Engineer: The starting design is a 72-residue minibinder against adenosine 5'-phosphosulfate reductase from Neisseria meningitidis serogroup B.

Target: METTLFKPALWQIPHIGSGGETALAEKTETLKQRLHRIVGSHRDARFASSLAAEDMVITDLIAGENLNIGIFTLDTGLLHTETLNLLDRLGRAYPHLRIKRFRPVREDADRYVESKGRFAFYDSVEARRECCRIRKTEPLNRAIAGADAWLTGQRREQSATRTELPFAEYDAGRGIGKYNPIFDWSEHDVWAYILANNVPYNDLYRQGFPSIGCDPCTRPVKAGEDIRAGRWWWEGRNSKECGLHK

Starting design: SLDDEIDRALERAERIEDALEYHRYLDRFFARQKRRAERGELSRAEVKLIRLLKLYVKQRAHKRGFEREDDR

This is the structural model for those sequences.
């Protein structure tokens, strides 16, 4: 058998040129104002961080503005080592933040593996969505129980399903407000902020990963591919959501 | 068990630094499982497990920069 290696050019963190500092400063001020408005409107607002680049922008602003917004992350049990390493670095970079970790109910995760198999999420969309329910949706519900609002790092540019994403919406399923404060930032805006402010970010971004989820459900992407092409890439385009934001 | 064999194979493969050696190792592993399946030595569930493991291994190769032309 003959092996020929494939070495494609991968997606890279965008080059940030000079000359955009005023526009970035204006967007940053708007984002700060949105976060302050949320704090002023709610007794207990919580931010769901997946430690994505845009989530790190929001985290940096929460820390720098000393805002009373609880930050949590979902530790699914299937995260990349690099993602876990970033979480450790955040404790040192932002020592005044208490980032809570929420994990799946172990018995449910174990039962999934025992009944369906350890790689069942590759078998069907249904099996993958059940994995996401156990490892992401259920822990999310626990993480925001008792809160009167929650925040995400979702942005309109991320996918076709997010082109109508508003700043504020009502989470009918949970009966509370939901906010997407960074909804109108581009990929370029996110990385301009991160690089200008030395914000910690996942090492995988330097390895061709523009969008990062669980280890088995994420791959690097080629230059020119859609930035989410590496998420659930074995599934059809319309099924590629985990259900966290319904 | 096959799960234990898979764990050992994945641990061994992750320590292999040469891309061609990596693929030769895993190709031999999968060839052994194919022969076991042909002899009726794997259950239906075990055959499925091996099929799905191939998707996982392709993803691991991708992450390490070891992707093959035949795997794209």
């Amino acid at each position: 058998m003959e092996t020929t290696l494939f070495k494609p050019a991968l997606w890279q963190i965008p080059h940030i040129g000079s000359g955009g500092e005023t526009a970035l400063a204006e967007k940053t001020e708007t984002l700060k104002q949105r976060l302050h408005r949320i704090v002023g409107s709610h007794r207990d607002a919580r931010f769901a961080s997946s430690l994505a680049a845009e989530d790190m922008v929001i985290t940096d602003l929460i820390a720098g503005e000393n805002l009373n917004i609880g930050i949590f992350t979902l530790d699914t049990g299937l995260l990349h080592t690099e993602t876990l390493n970033l979480l450790d670095r955040l404790g040192r970079a932002y020592p005044h933040l208490r980032i809570k970790r929420f994990r799946p109910v172990r018995e449910d995760a174990d039962r999934y593996v025992e009944s369906k198999g350890r790689f069942a999420f590759y078998d069907s969309v249904e099996a993958r969505r059940e994995c996401c329910r156990i490892r992401k949706t259920e822990p999310l519900n626990r993480a925001i129980a008792g809160a009167d609002a929650w925040l995400t790092g979702q942005r309109r540019e991320q996918s076709a399903t997010r082109t109508e994403l508003p700043f504020a919406e009502y989470d009918a399923g949970r009966g509370i407000g939901k906010y997407n404060p960074i909804f109108d930032w581009s990929e370029h805006d996110v990385w301009a902020y991160i690089l200008a402010n030395n914000v910690p970010y996942n090492d995988l971004y330097r390895q061709g990963f523009p969008s990062i989820g669980c280890d088995p459900c994420t791959r690097p992407v080629k230059a020119g591919e859609d930035i989410r092409a590496g998420r659930w890439w074995w599934e059809g385009r319309n099924s590629k959501e985990c259900g966290l934001h319904k | 068990s096959l799960d234990d064999e898979i764990d050992r194979a994945l641990e061994r493969a992750e320590r292999i630094e040469d891309a061609l050696e990596y693929h030769r190792y895993l190709d031999r592993f999968f060839a052994r499982q194919k022969r076991r399946a042909e002899r009726g030595e794997l259950s239906r569930a075990e055959v499925k497990l091996i099929r799905l493991l191939k998707l996982y291994v392709k993803q691991r190769a991708h992450k390490r920069g070891f992707e093959r032309e035949d795997d794209r």

How does it sit?

Analyst: All structures and binding changes here are computational predictions, not observations. The binder's third helix carries most of the interface. Its leucines and Tyr56 cover the target's Phe119 and Tyr122, while its Lys48 and Arg51 pair with target Asp123, and its Gln59, Arg60 and Lys63 converge on target Asp215. Two aspartates in the first helix reach target Arg118. The second helix and the tail lie against the target's N-terminal stretch.

Engineer: What comes of the first trial, aspartate 70 to glutamate in the binder's tail?

Analyst: The modelled interaction gets stronger, and this becomes the working design. The swap lengthens the side chain and keeps its charge. Neither residue touches the target consistently, so the contacts don't explain the gain.

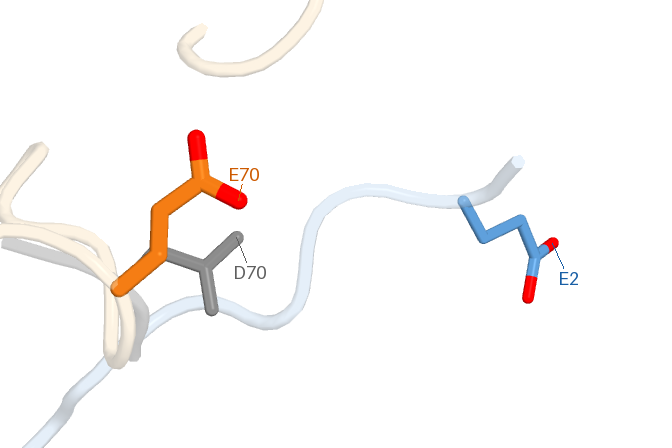
Aspartate 70 to glutamate, with the old side chain in gray, the new in orange and target Glu2 in blue. The close-ups each come from a single predicted structure, whose polar contacts are dashed; a bond that most other predictions lack is treated as absent in the text.

Engineer: And arginine 51 to lysine, in the third helix?

Analyst: That weakens the modelled interaction, so Arg51 stays. Its salt bridge to target Asp123 disappears, and binder Gln59 loses two hydrogen bonds. Lysine is also positive, but probably lacks the reach and geometry of arginine's broad tip.

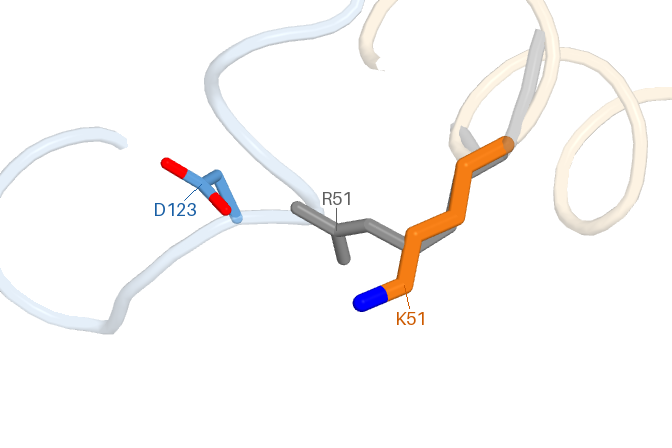
Arginine 51 to lysine, beside target Asp123.

Engineer: What about glycine 65 to aspartate, just past that helix?

Analyst: The modelled interaction gets weaker, and the swap is dropped. Glycine's backbone hydrogen-bonds to target Lys7, whereas aspartate finds no lasting partner and the binder sits differently. The turn into the tail may need glycine's flexibility.

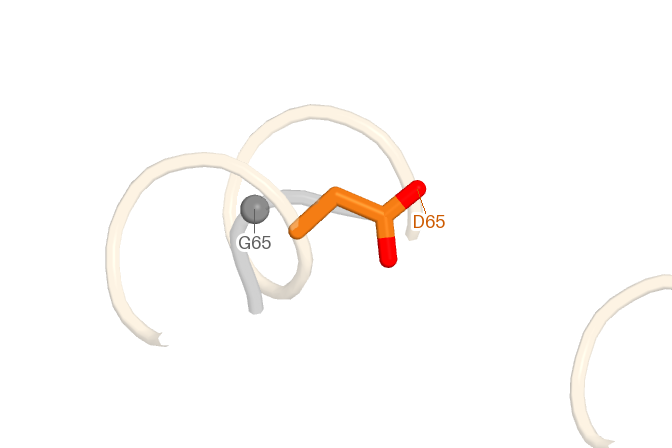
Glycine 65 to aspartate, with the binders overlaid and no target residue near enough to draw.

Engineer: How does arginine 60 to threonine fare, in the third helix?

Analyst: The modelled interaction is far weaker, so the working design keeps Arg60. Arginine forms a salt bridge with target Asp215; with threonine, the binder cannot be placed reliably. The charge need not be the cause, since threonine branches close to the backbone and may unsettle the helix.

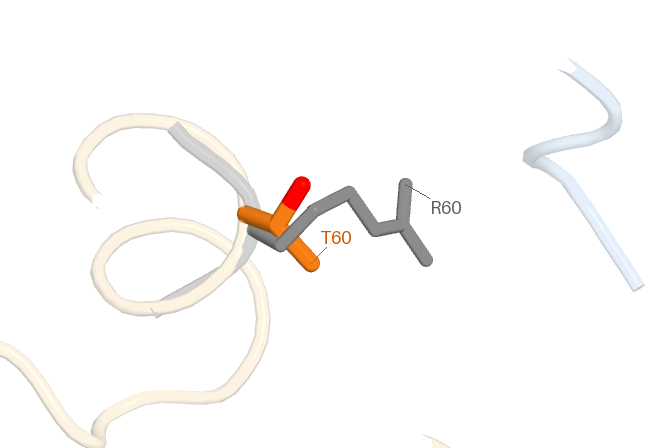
Arginine 60 to threonine on superimposed binders, with no target residue in range.

Engineer: Suppose three swaps come together: arginine 51 to asparagine, leucine 52 to tyrosine and glutamate 67 to methionine.

Analyst: They weaken the modelled interaction greatly, and none is kept. Beforehand, Arg51 pairs with target Asp123, Leu52 nestles against target Phe119, Tyr122 and Asp123, and Glu67 in the tail holds target Phe6. Afterwards no dependable arrangement emerges. Lost charge pairing or crowding could contribute, but no single swap can be blamed.

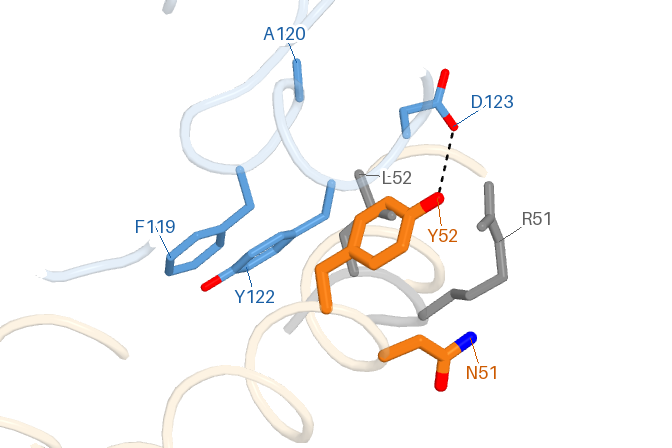
Leucine 52 to tyrosine and arginine 51 to asparagine, with target Phe119, Tyr122 and Asp123.

Engineer: What happens with arginine 72 to tyrosine, at the tail's tip?

Analyst: The modelled interaction becomes much stronger, and Tyr72 joins the working design. Arginine rests on target Phe6 but brings its positive charge near target Lys222. Tyrosine lies against both, plausibly replacing repulsion with useful packing. Binder Lys63 also gains a salt bridge to target Glu82.

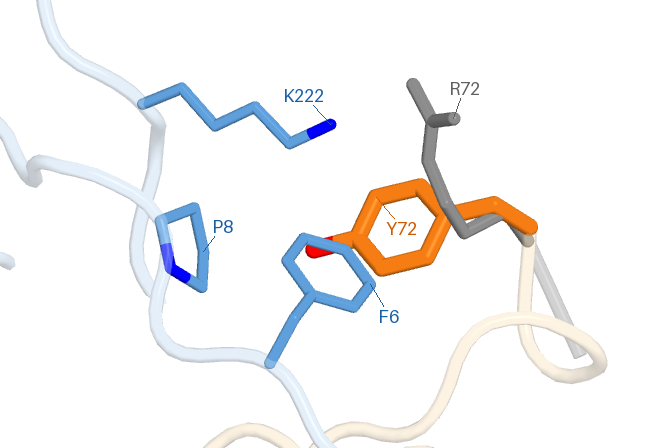
Arginine 72 to tyrosine, among target Phe6, Pro8 and Lys222.

Engineer: And valine 57 to arginine, in the third helix?

Analyst: Predicted binding is about the same, so valine stays. Neither side chain engages the target steadily, which suggests this position contributes little directly, though some contacts shift elsewhere.

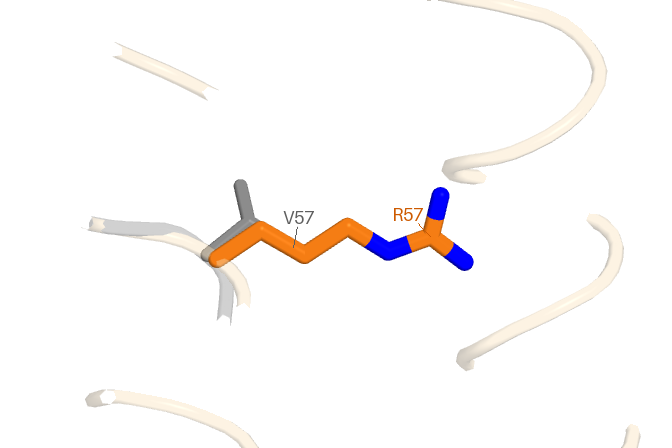
Valine 57 to arginine, with no target residue close enough to show.

Engineer: What about aspartate 3 to glutamate, leucine 55 to isoleucine and glutamine 59 to asparagine together?

Analyst: The modelled interaction weakens, and all three are discarded. In the first helix, Glu3 only grazes target Arg118, where aspartate makes a salt bridge. In the third, Ile55 keeps target Tyr122 but loses Trp233, and the shorter Asn59 keeps a hydrogen bond to target Thr218 but loses those to Asp215. Length and shape seem to matter even when chemistry is conserved, though the effects cannot be separated.

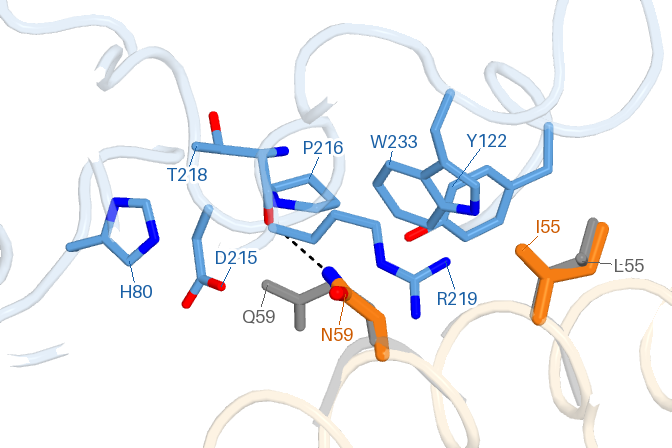
Glutamine 59 to asparagine and leucine 55 to isoleucine, near target Tyr122, Asp215, Thr218 and Trp233.

Engineer: How does leucine 52 to aspartate do?

Analyst: It makes the modelled interaction weaker, so leucine remains. Aspartate still touches target Phe119 and Tyr122, but puts a negative charge beside target Asp123, where leucine simply packs. Repulsion is the likely cost.

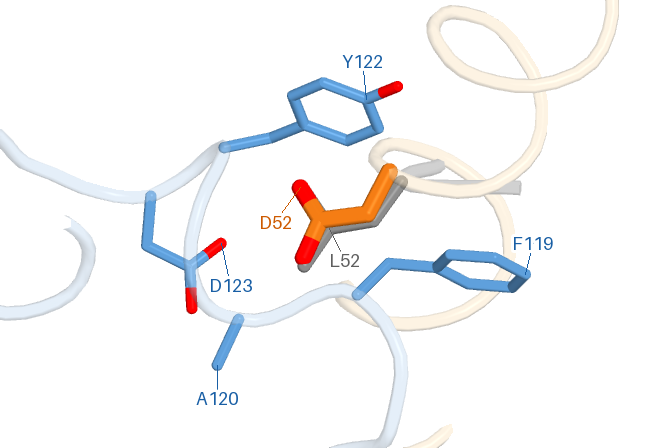
Leucine 52 to aspartate, facing target Phe119, Tyr122 and Asp123.

Engineer: And lysine 63 to tyrosine, near the third helix's end?

Analyst: The modelled interaction gets weaker, leaving the working design as it is. Tyrosine lies against target His80, Glu82 and Leu204 and hydrogen-bonds to Glu82. That apparently fails to repay the loss of lysine's salt bridges to target Glu82 and Asp215 and its contact with Phe209.

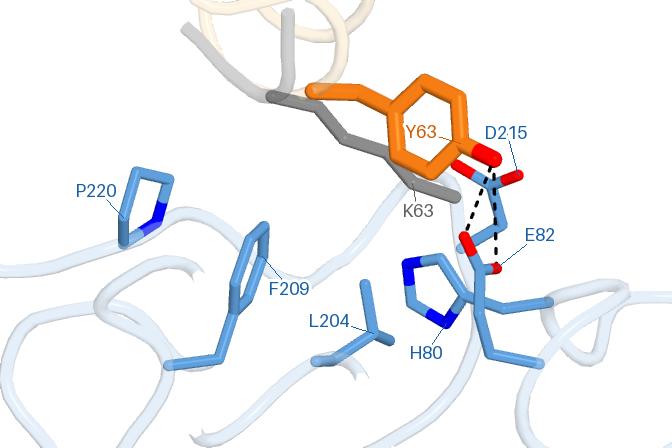
Lysine 63 to tyrosine, with target His80, Glu82, Leu204, Phe209 and Asp215.

Engineer: What follows from isoleucine 6 to tryptophan, lysine 63 to phenylalanine and tyrosine 72 to lysine?

Analyst: A far weaker modelled interaction, so none carries forward. In the working design, Ile6 in the first helix just brushes target Arg118, Lys63 makes its salt bridges, and Tyr72 meets target Phe6 and Lys222. The variant has no trustworthy placement. Added bulk, lost polar bonds and a positive charge returning near Lys222 are all possible causes.

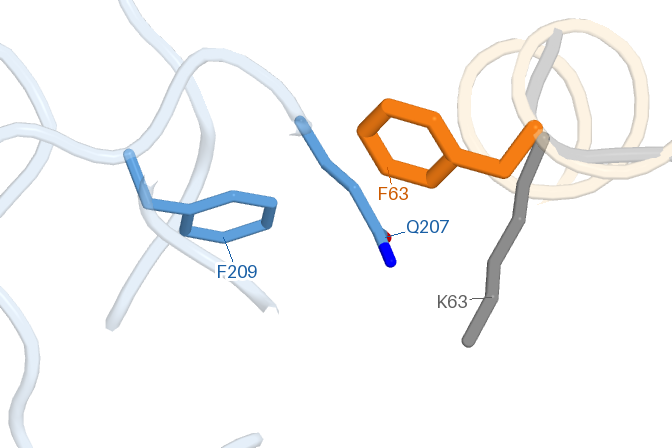
Lysine 63 to phenylalanine on overlaid binders, with target Gln207 and Phe209.

Engineer: What does leucine 52 to asparagine do?

Analyst: The modelled interaction holds roughly level, and leucine is retained. Asparagine keeps contact with target Phe119 and Tyr122 and adds hydrogen bonds to Asp123 and the Phe119 backbone, although binder Arg51 loses its salt bridge. Since asparagine resembles aspartate in size, aspartate's problem is probably charge rather than polarity.

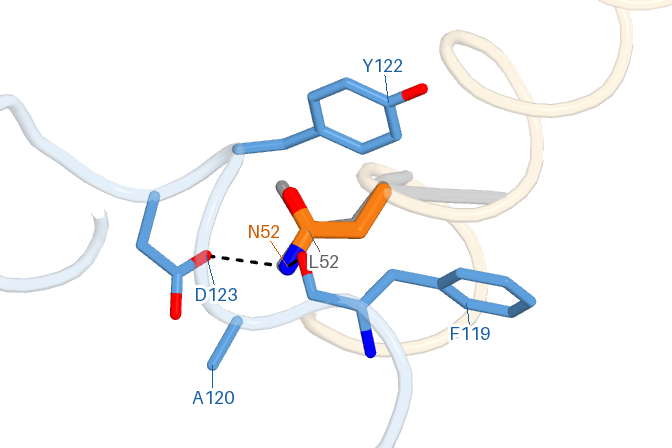
Leucine 52 to asparagine, beside target Phe119, Tyr122 and Asp123.

Engineer: And glutamate 69 to lysine, in the tail?

Analyst: Predicted strength hardly moves, so Glu69 stays. Both residues bond backbone to backbone with target Thr4 and lean on Thr4 and Phe6. Such contacts need no particular charge, which may be why the reversal is tolerated.

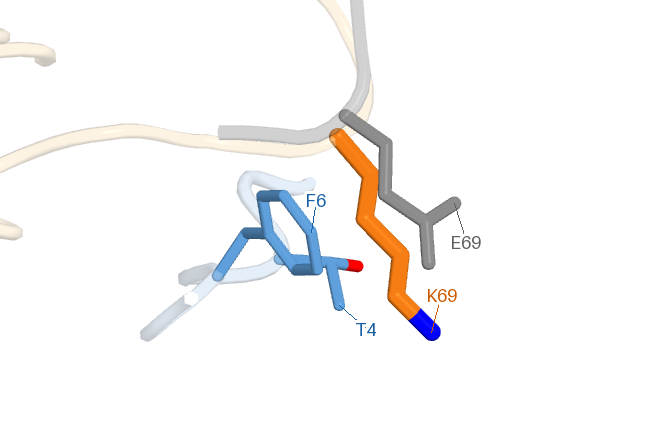
Glutamate 69 to lysine, alongside target Thr4 and Phe6.

Engineer: How about lysine 63 to tyrosine, glutamate 67 to tyrosine and tyrosine 72 to arginine?

Analyst: The modelled interaction gets slightly stronger, and all three enter the working design. Tyr63 trades lysine's salt bridges for a hydrogen bond to target Glu82 and packing across His80, Glu82, Leu204 and Phe209. Tyr67 keeps the backbone bond to target Phe6 and now lies against that residue as well as Pro8. Arg72 holds target Phe6 but gives up packing against Lys222.

Because Tyr63 alone weakens predicted binding, and Arg72 undoes an earlier gain, Tyr67 may be compensating. No trial isolates it, however.

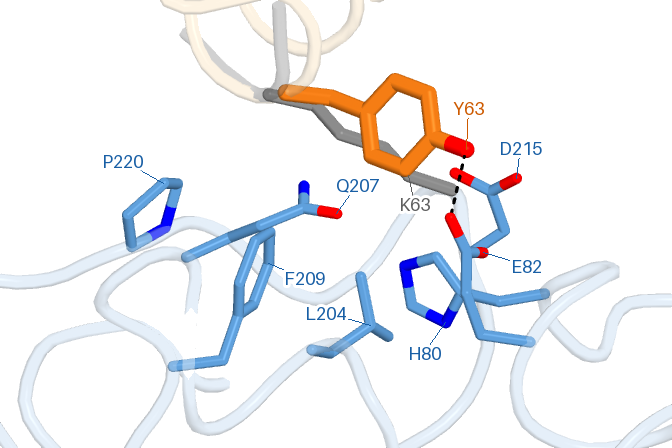
Lysine 63 to tyrosine, surrounded by target His80, Glu82, Leu204 and Phe209.

Engineer: What about arginine 60 to phenylalanine?

Analyst: The modelled interaction is essentially unchanged, and arginine stays. Phenylalanine loses the salt bridge to target Asp215 and makes no stable contact, while binder Gln59 shifts from target Asp215 to Tyr122. The bridge looks dispensable here. That fits a helix problem for threonine, although that trial starts from a different working design.

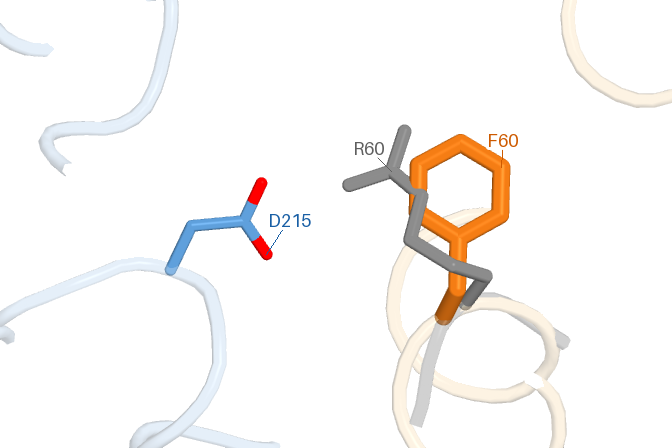
Arginine 60 to phenylalanine, near target Asp215.

Engineer: And leucine 49 to glutamate, in the third helix?

Analyst: There is little difference in the modelled interaction, so the swap is not adopted. Leucine's packing against target Arg118 and Phe119 gives way to a salt bridge with Arg118, apparently an even trade.

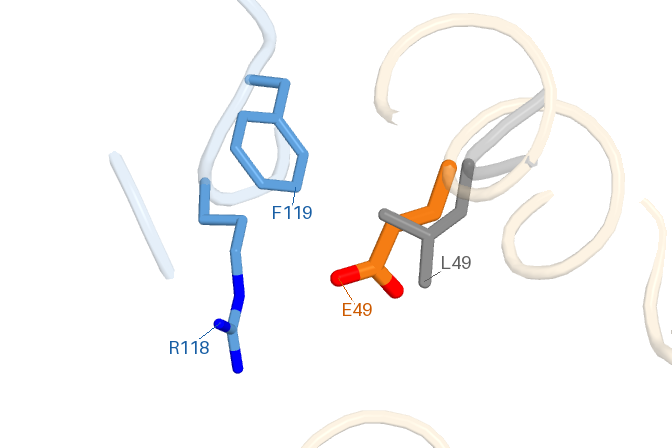
Leucine 49 to glutamate, with target Arg118 and Phe119.

Engineer: Which design comes out best overall?

Analyst: The one carrying aspartate 70 to glutamate, lysine 63 to tyrosine and glutamate 67 to tyrosine, with position 72 back at arginine. Its modelled interaction is far stronger than the starting design's, and its interface is predicted with confidence.

Final design: SLDDEIDRALERAERIEDALEYHRYLDRFFARQKRRAERGELSRAEVKLIRLLKLYVKQRAHYRGFYREEDR

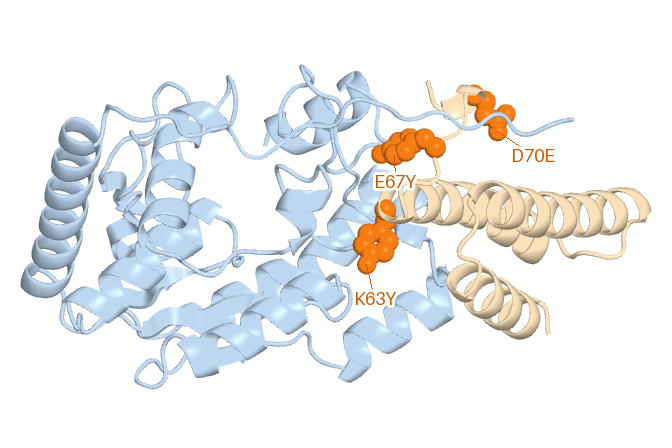
The whole final complex, with the target pale blue, the binder pale orange and side chains that differ from the start as orange spheres.

Engineer: So what does this target want from a binder?

Analyst: The predictions favor a helix whose Leu52, Leu53, Leu55 and Tyr56 cover the target's aromatic Phe119, Tyr122 and Trp233. Around that core, they favor Arg51 for target Asp123 and, less certainly, Asp3 for target Arg118 and Gln59 for target Asp215. Position 52 tolerates asparagine, and position 49 glutamate.

The tail is favored lying backbone to backbone with target Thr4 and Phe6, with an aromatic ring near Phe6: either Tyr72 with Lys63 on the helix or, slightly better, Tyr67 together with Tyr63 and Arg72.

The predictions argue against lysine at binder position 51, a negative charge at 52, threonine at 60, aspartate in place of Gly65, and tyrosine at 63 as a lone swap.